# A nanobody against MafB, residue by residue

A valine on a loop of the bacterial protein MafB offered a binder two things at once: a greasy side chain and a backbone available for hydrogen bonding.

The MafB target sequence: MPEKTVVNQPVGLGSTGRTIPNNLNEKLAMEQALSNPAVGRSLDIPMTDSRWPASDGWVKMSQNINGIEIHYLRNTNTGAVDDFKFK

The starting nanobody: QVQLQESGGGLVQAGGSLRLSCAVSGSVSSLKGFGWYRQAPGKQREFVASIDRSGTAYYRDSVKGRFTISRDNAKNTVYLQMNSLKPEDTAVYYCNAQRFSLGGGIIRTTYWGQGTQVTVSS

Folding the sequences together gives this model.
Amino acid sequence: MPEKTVVNQPVGLGSTGRTIPNNLNEKLAMEQALSNPAVGRSLDIPMTDSRWPASDGWVKMSQNINGIEIHYLRNTNTGAVDDFKFK
Amino acid sequence: QVQLQESGGGLVQAGGSLRLSCAVSGSVSSLKGFGWYRQAPGKQREFVASIDRSGTAYYRDSVKGRFTISRDNAKNTVYLQMNSLKPEDTAVYYCNAQRFSLGGGIIRTTYWGQGTQVTVSS
């Protein structure tokens, strides 16, 4: 039986922040953060959401792009990213 | 649209080596990274290795030092070099790629290949 080869998933379902840009500057900033998440800085803030346990390697990340503060999560064990939002 | 096709699997003796290839076609420029996963019968699919856009590689602990992920951007191909193979490495190996898109929200699209069988005999 063939496996499903394309899977679409909303990012940050049940997110703790806003994911919809209010203007073009916010849209472009989020696109930049999504395109290159590795250049962000890690935040020294504990993970408290059980969907992203620190024990699995999840850490909080930040990028500021043209004055737009964007937070997200990065898994240091797998390189996965999730939960992008505006702050 | 992105399509992934794995190749290079087969039967190999324990201690041997294989190199898996994942040919990537379609709109490849916006992809954020590639990964290899594996699934043995009766088990959940598990992470093996990934390589991000910057070229940083990540590995599950049980394959570190034995497996190497790499990419050849000119050929749009991702490789998994598997050395010192063990019977426990027997599985179907899948490559994947991901992209994010921004619309009314943020959507992650994950593209999977069909898999290639790796069987390691003792």
């Amino acid at each position: 039986m063939p496996e499903k080869t394309v899977v679409n998933q909303p990012v940050g379902l049940g997110s703790t922040g806003r994911t919809i840009p209010n203007n073009l500057n916010e849209k472009l900033a989020m696109e930049q953060a999504l395109s290159n998440p590795a250049v962000g800085r890690s935040l020294d803030i504990p993970m408290t959401d059980s969907r992203w346990p620190a024990s699995d390697g999840w850490v909080k990340m930040s990028q500021n792009i043209n004055g737009i503060e964007i937070h997200y999560l990065r898994n240091t064990n797998t390189g996965a990213v999730d939960d992008f939002k505006f702050k | 649209q992105v399509q992934l096709q794995e190749s290079g699997g087969g039967l190999v003796q324990a201690g041997g080596s294989l190199r898996l290839s994942c040919a990537v076609s379609g709109s490849v420029s916006s992809l954020k990274g590639f990964g290899w996963y594996r699934q043995a019968p009766g088990k959940q699919r598990e992470f093996v290795a990934s390589i991000d856009r910057s070229g940083t590689a990540y590995y599950r602990d049980s394959v570190k030092g034995r497996f190497t992920i790499s990419r050849d951007n000119a050929k749009n191909t991702v490789y998994l070099q598997m050395n010192s193979l063990k019977p426990e490495d027997t599985a179907v190996y899948y490559c994947n790629a991901q992209r994010f898109s921004l619309g009314g929200g943020i959507i992650r699209t994950t593209y999977w290949g069909q898999g290639t069988q790796v069987t390691v005999s003792s």

That valine was target Val11, with residues numbered sequentially along each chain rather than by an antibody convention. Every structure and binding effect described here was predicted by computation, and none was measured. Each round made replacements in the best design so far, called the incumbent.

## CDR3 and the surface around Val11

Round 1 changed binder Phe100 to Gly, removing a CDR3 ring that rested on target Val11, Leu34 and Val81. Relative to the starting design, the replacement made the predicted interaction far weaker. The variant could not be placed reliably on MafB, perhaps because glycine left this nonpolar patch uncovered and loosened the loop.

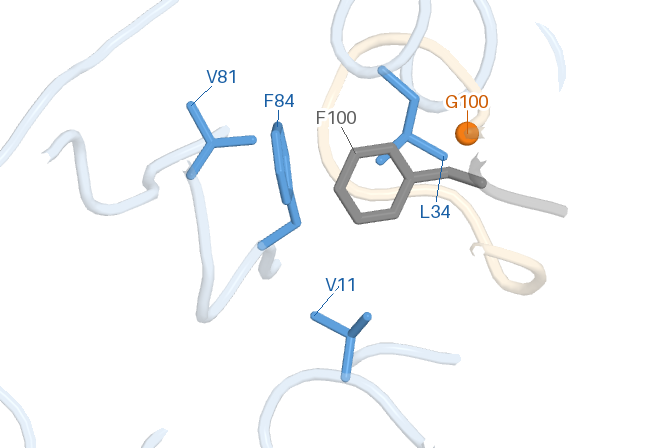
Phe100 to Gly, laid onto the earlier pose, with the old side chain gray, the new residue orange, and target Val11, Leu34, Val81 and Phe84 blue. The close-ups each come from a single predicted structure, whose polar contacts are dashed; a bond that most other predictions lack is treated as absent in the text.

Round 2 changed binder Arg108 to Leu. The arginine formed a salt bridge with target Asp82, touched Val11, and hydrogen-bonded to the backbones of Gln9 and Val81. Introduced into this binder, leucine was a large setback for computed binding. No dependable pose emerged, but the loss of the charge pairing was a plausible cause.

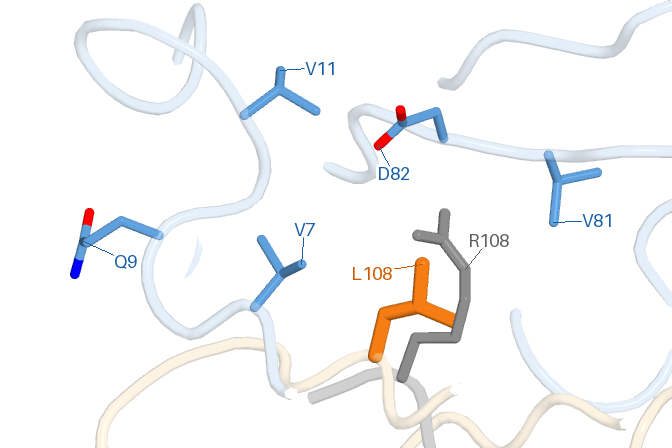
Arg108 to Leu, near target Gln9, Val11, Val81 and Asp82.

Round 3 changed binder Ile106 to Gly. The isoleucine nestled among target Val11, Met30, Leu34 and Phe84, and its backbone bonded to that of Val11. With glycine, the binder was predicted to grip far worse. Its placement became uncertain, which suggested that a backbone alone could not anchor this position.

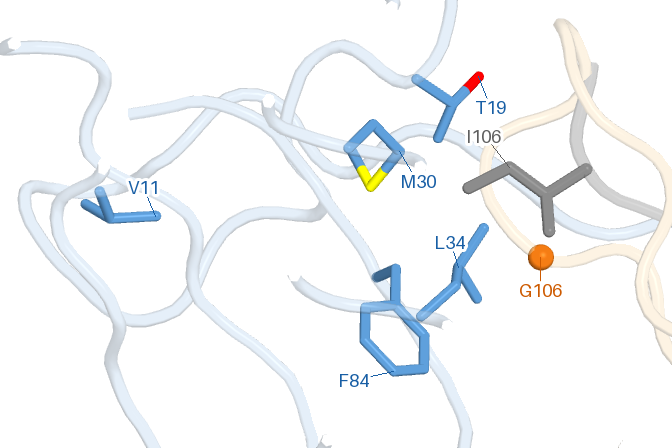
Ile106 to Gly, near target Val11, Met30, Leu34 and Phe84.

Round 4 changed binder Thr109 to Asp, where the threonine touched and hydrogen-bonded to target Asn8. The modelled interaction came out weaker than the incumbent's. Aspartate found no steady partner. Binder Ile106 gained target Thr19, but binder Ile107 lost target Asn8 and Pro10, and binder Arg108 lost its bond to target Val81. The replacement seemed to have disturbed its neighbours too.

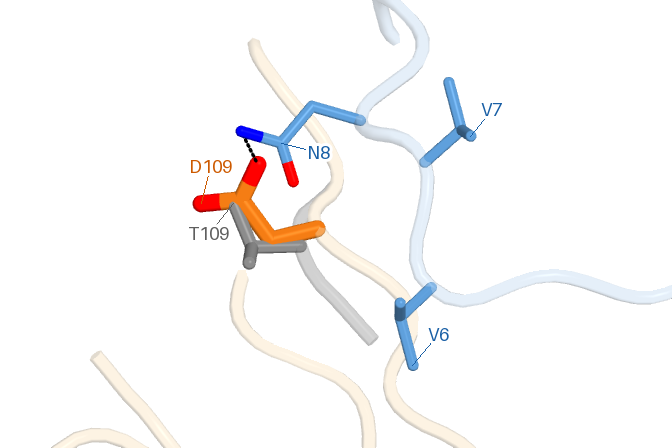
Thr109 to Asp, beside target Val6, Val7 and Asn8.

## CDR2 and the length of CDR3

Round 5 changed binder Tyr58 to Asp. This CDR2 tyrosine lay along target Thr76 through Gly79 and hydrogen-bonded to Arg74. The replacement was a major setback for predicted binding. No trustworthy pose remained, possibly because a short, charged side chain could not cover the turn as a ring did.

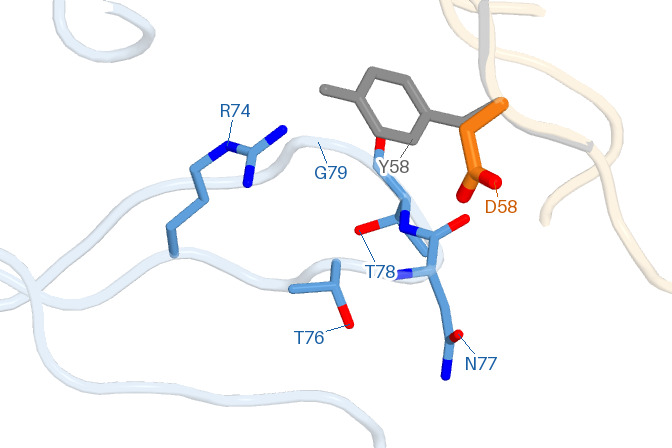
Tyr58 to Asp, laid onto the earlier pose, with target Arg74 and Thr76 through Gly79.

Round 6 changed binder Ile106 to Trp and Tyr111 to Val. The isoleucine occupied the patch around target Met30 and Leu34, while the tyrosine leaned on target Val6. With both replacements, the binder was expected to hold MafB far less well. The complex could not be modelled with confidence. Tryptophan may have been too bulky, though neither replacement was tested alone.

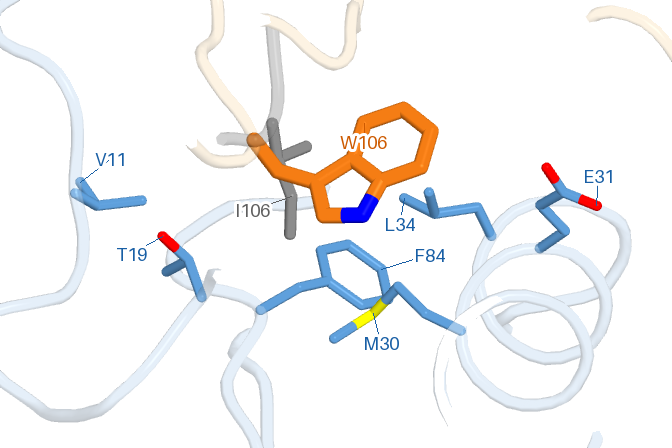
Ile106 to Trp, among target Val11, Met30, Leu34 and Phe84.

Round 7, still working from the starting design, changed binder Arg53 to Glu in CDR2 and Gly104 to Leu in CDR3. The old residues only grazed target Ser35 and Ile20, respectively. Together the replacements made the predicted interaction stronger, and both entered the incumbent.

Glu53 settled against target Asn36, Pro37 and Ala38 and hydrogen-bonded to the Ala38 backbone, whereas Leu104 still hardly reached Ile20. Binder Asp52 also gained a salt bridge with target Arg74, and binder Phe100 reached target Phe84. The contacts pointed toward Glu53, but this round alone could not assign credit.

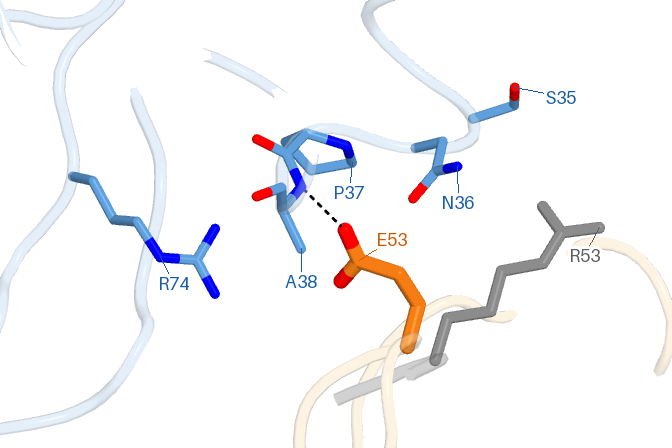
Arg53 to Glu, beside target Ser35 through Ala38 and Arg74.

Round 8 changed binder Thr110 to Arg. In the new incumbent's model, the threonine's backbone paired with target Glu3, rather than Val7 as at the start. The replacement was roughly neutral for computed binding and was not kept. Arginine made the same backbone bond, which probably explained the tolerance. New contacts from binder Lys32 to target Ser35 and binder Tyr111 to target Pro2 brought no evident benefit.

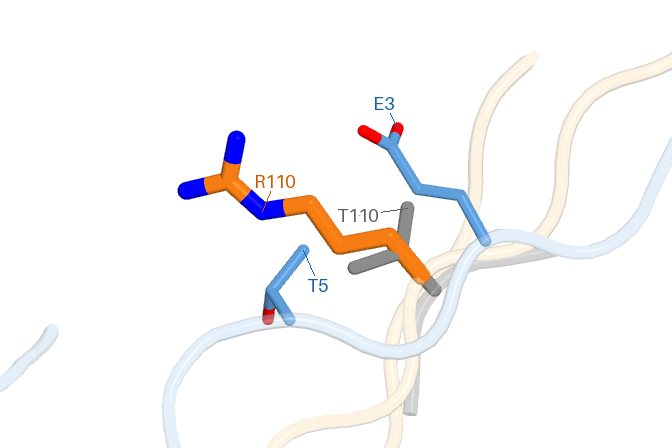
Thr110 to Arg, with target Glu3 and Thr5.

Round 9 changed binder Glu53 back to Arg, removing the glutamate from target Asn36, Pro37 and Ala38 while retaining binder Leu104. With arginine restored, the binder's predicted grip was worse. Arg53 bonded to the backbone of target Ser35 and the framework picked up target Met1 and Pro2, but the bridge from binder Asp52 to target Arg74 disappeared. This reversal isolated Glu53 as useful, perhaps because a carboxylate could accept a backbone hydrogen bond and suited the positive charge of nearby Arg74.

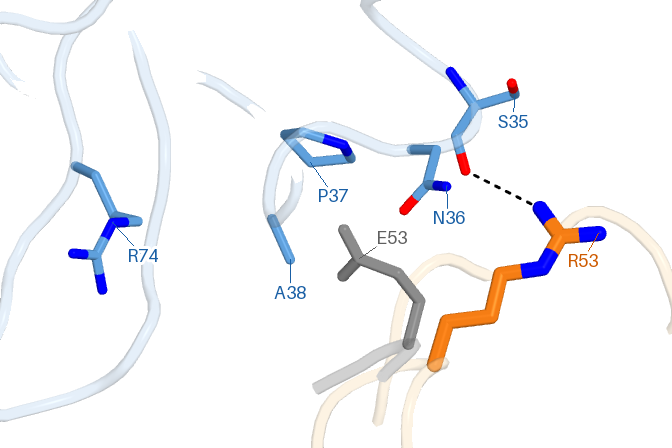
Glu53 to Arg, beside target Ser35 through Ala38 and Arg74.

Round 10 tried binder Arg108 to Leu in this newer incumbent, where the arginine paired with target Asp82 and its backbone bonded to target Thr5. The replacement weakened the modelled interaction. Leucine touched target Gln9 and made a backbone bond there, but could form no salt bridge, and binder Asp52 lost its own bridge as well. Results in both backgrounds thus suggested a need for positive charge opposite Asp82.

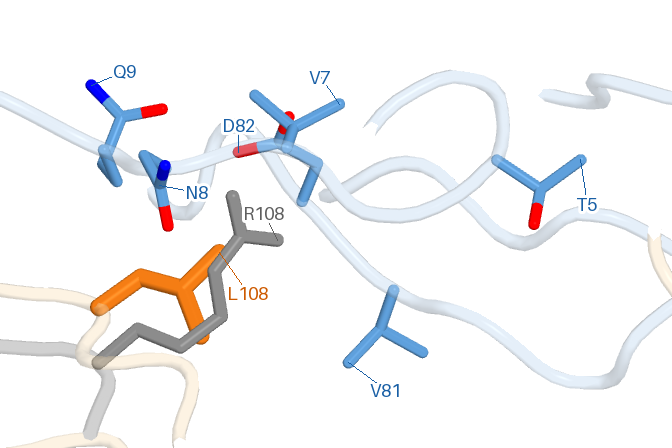
Arg108 to Leu, near target Thr5, Gln9, Val81 and Asp82.

## CDR1 and the target's turn at Gly79

Round 11 changed binder Gly33 to Leu, at a CDR1 position with no lasting target contact. Leucine was an improvement for predicted binding and was carried forward. It reached target Gly79 and Ala80, apparently filling unused space. Binder Lys32 gained a bond to the backbone of target Ser35, and binder Ile107 met target Gln9. The bridge from binder Asp52 to target Arg74 vanished here too, so it seemed dispensable.

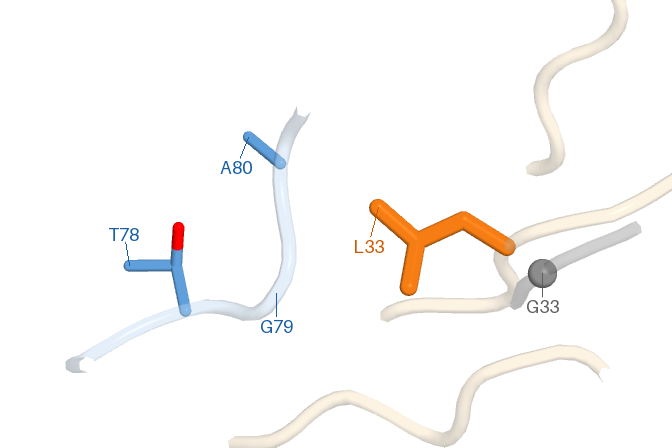
Gly33 to Leu, with target Thr78, Gly79 and Ala80.

Round 12 changed binder Lys32 to Ile, where the lysine touched target Ser35 and bonded to its backbone. With isoleucine, the binder was predicted to grip better, and this variant became the incumbent. The hydrogen bond was gone, but the new side chain lay against both Ser35 and Pro37. Nonpolar contact with the proline ring was probably worth more than a polar bond competing with water.

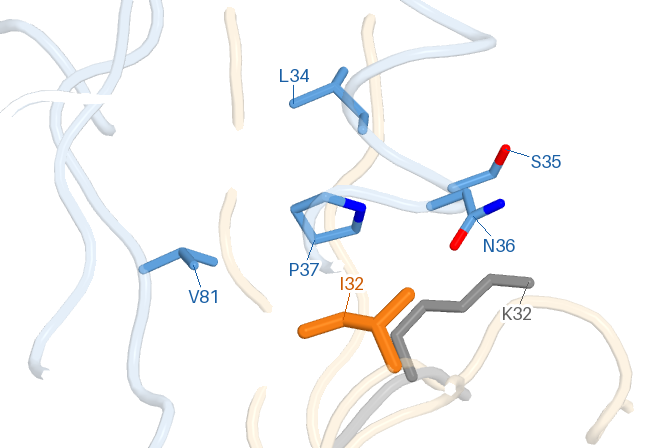
Lys32 to Ile, near target Leu34, Ser35 and Pro37.

Round 13 changed binder Tyr58 to His, with the tyrosine covering target Thr76 through Gly79. The computed interaction was neither clearly stronger nor weaker, and tyrosine stayed. Histidine gave up Thr76, kept Asn77 through Gly79 and hydrogen-bonded to target Arg74. Set beside the aspartate result, this suggested that a flat ring mattered more than tyrosine specifically.

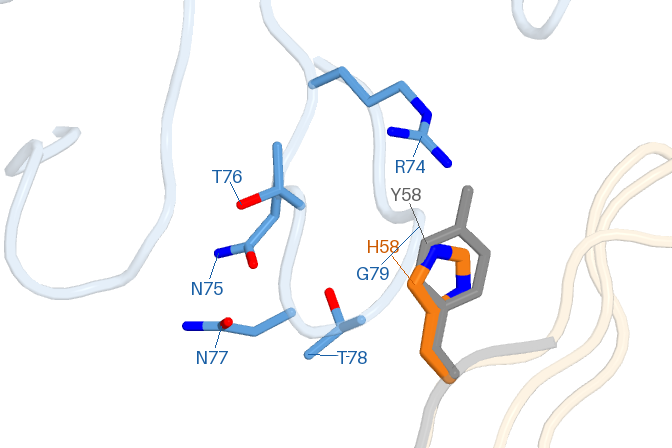
Tyr58 to His, along target Arg74 through Gly79.

## CDR3 against the target helix

Round 14 changed binder Leu102 to Ser and Ile106 to Tyr. The leucine contacted target Pro21, Lys27, Met30 and Glu31, and the isoleucine contacted target Val11, Thr19, Met30, Leu34 and Phe84. The pair was a large setback for predicted binding. Ser102 made only a hydrogen bond to Glu31, Tyr106 kept its backbone bond but lost Thr19 and Phe84, and binder Ile107 left target Pro10. Poorer nonpolar packing was the likely cause, with each replacement's share unknown.

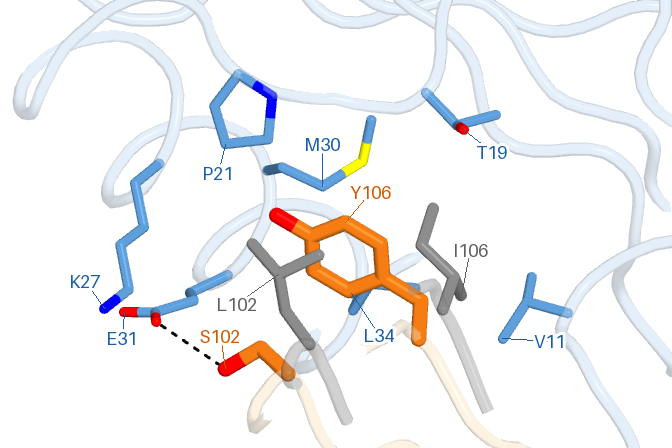
Leu102 to Ser and Ile106 to Tyr, with target Val11, Pro21, Met30, Glu31 and Leu34.

Round 15 changed binder Ile106 to Ser and Arg108 to Gly, replacing the occupant of the Met30 patch on the target and the partner of target Asp82. With these replacements, the modelled grip was far worse. Neither new residue held a steady contact, and the binder shifted, with its Ile107 taking over target Phe84 from its Phe100. Two anchors had probably been removed at once.

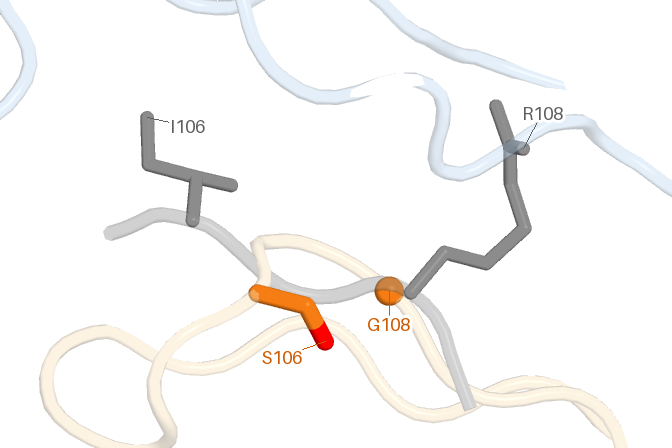
Ile106 to Ser and Arg108 to Gly, with the old binder laid onto the new pose and no target residue near enough to draw.

Round 16 changed binder Ser54 to Gly and Ile106 to Ser. The CDR2 serine merely brushed target Ala38, while the isoleucine sat among target Val11, Met30 and their neighbours. Relative to the incumbent, the pair made the predicted interaction far weaker. Both new residues made only glancing contacts in a shifted pose, and binder Ile32 lost target Ser35 and Pro37. Earlier results made position 106 the likelier cause, although this round did not isolate it.

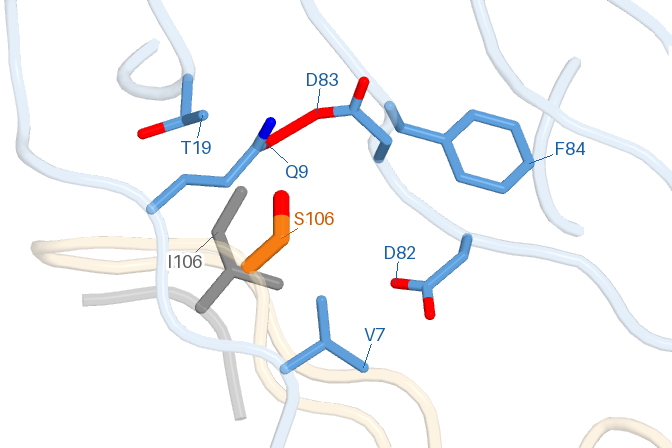
Ile106 to Ser, with the old binder laid onto the new pose, near target Val7, Thr19, Asp82 and Phe84.

## The whole interface

The best design was the one from round 12, carrying Lys32 to Ile, Gly33 to Leu, Arg53 to Glu and Gly104 to Leu. It was predicted to bind far better than the start, with a confidently modelled interface.

Its sequence: QVQLQESGGGLVQAGGSLRLSCAVSGSVSSLILFGWYRQAPGKQREFVASIDESGTAYYRDSVKGRFTISRDNAKNTVYLQMNSLKPEDTAVYYCNAQRFSLGLGIIRTTYWGQGTQVTVSS

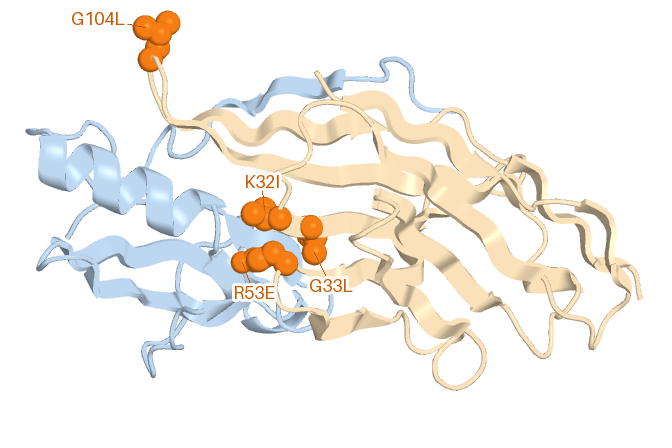
The final complex, with MafB pale blue, the nanobody pale orange, and side chains that differ from the start as orange spheres.

The predictions favored a binder anchored through CDR3. That meant an aromatic Phe100 and an aliphatic Ile106 on the target patch around Val11 and Leu34, a positive Arg108 opposite target Asp82, and a neutral, polar Thr109 beside target Asn8. Binder Leu102 probably helped against the helix, though it was never changed alone. Around this core, they favored a ring at binder position 58, glutamate at 53, and branched nonpolar side chains at 32 and 33. Position 110 tolerated arginine, and the value of Leu104 remained unproven.

The changes to avoid, by the same predictions, were glycine at 100 or 106, loss of the positive charge at 108, and aspartate at 58 or 109. Every variant that replaced Ile106, whether with something smaller, more polar or bulkier, was predicted to bind far worse, although only glycine was tested on its own.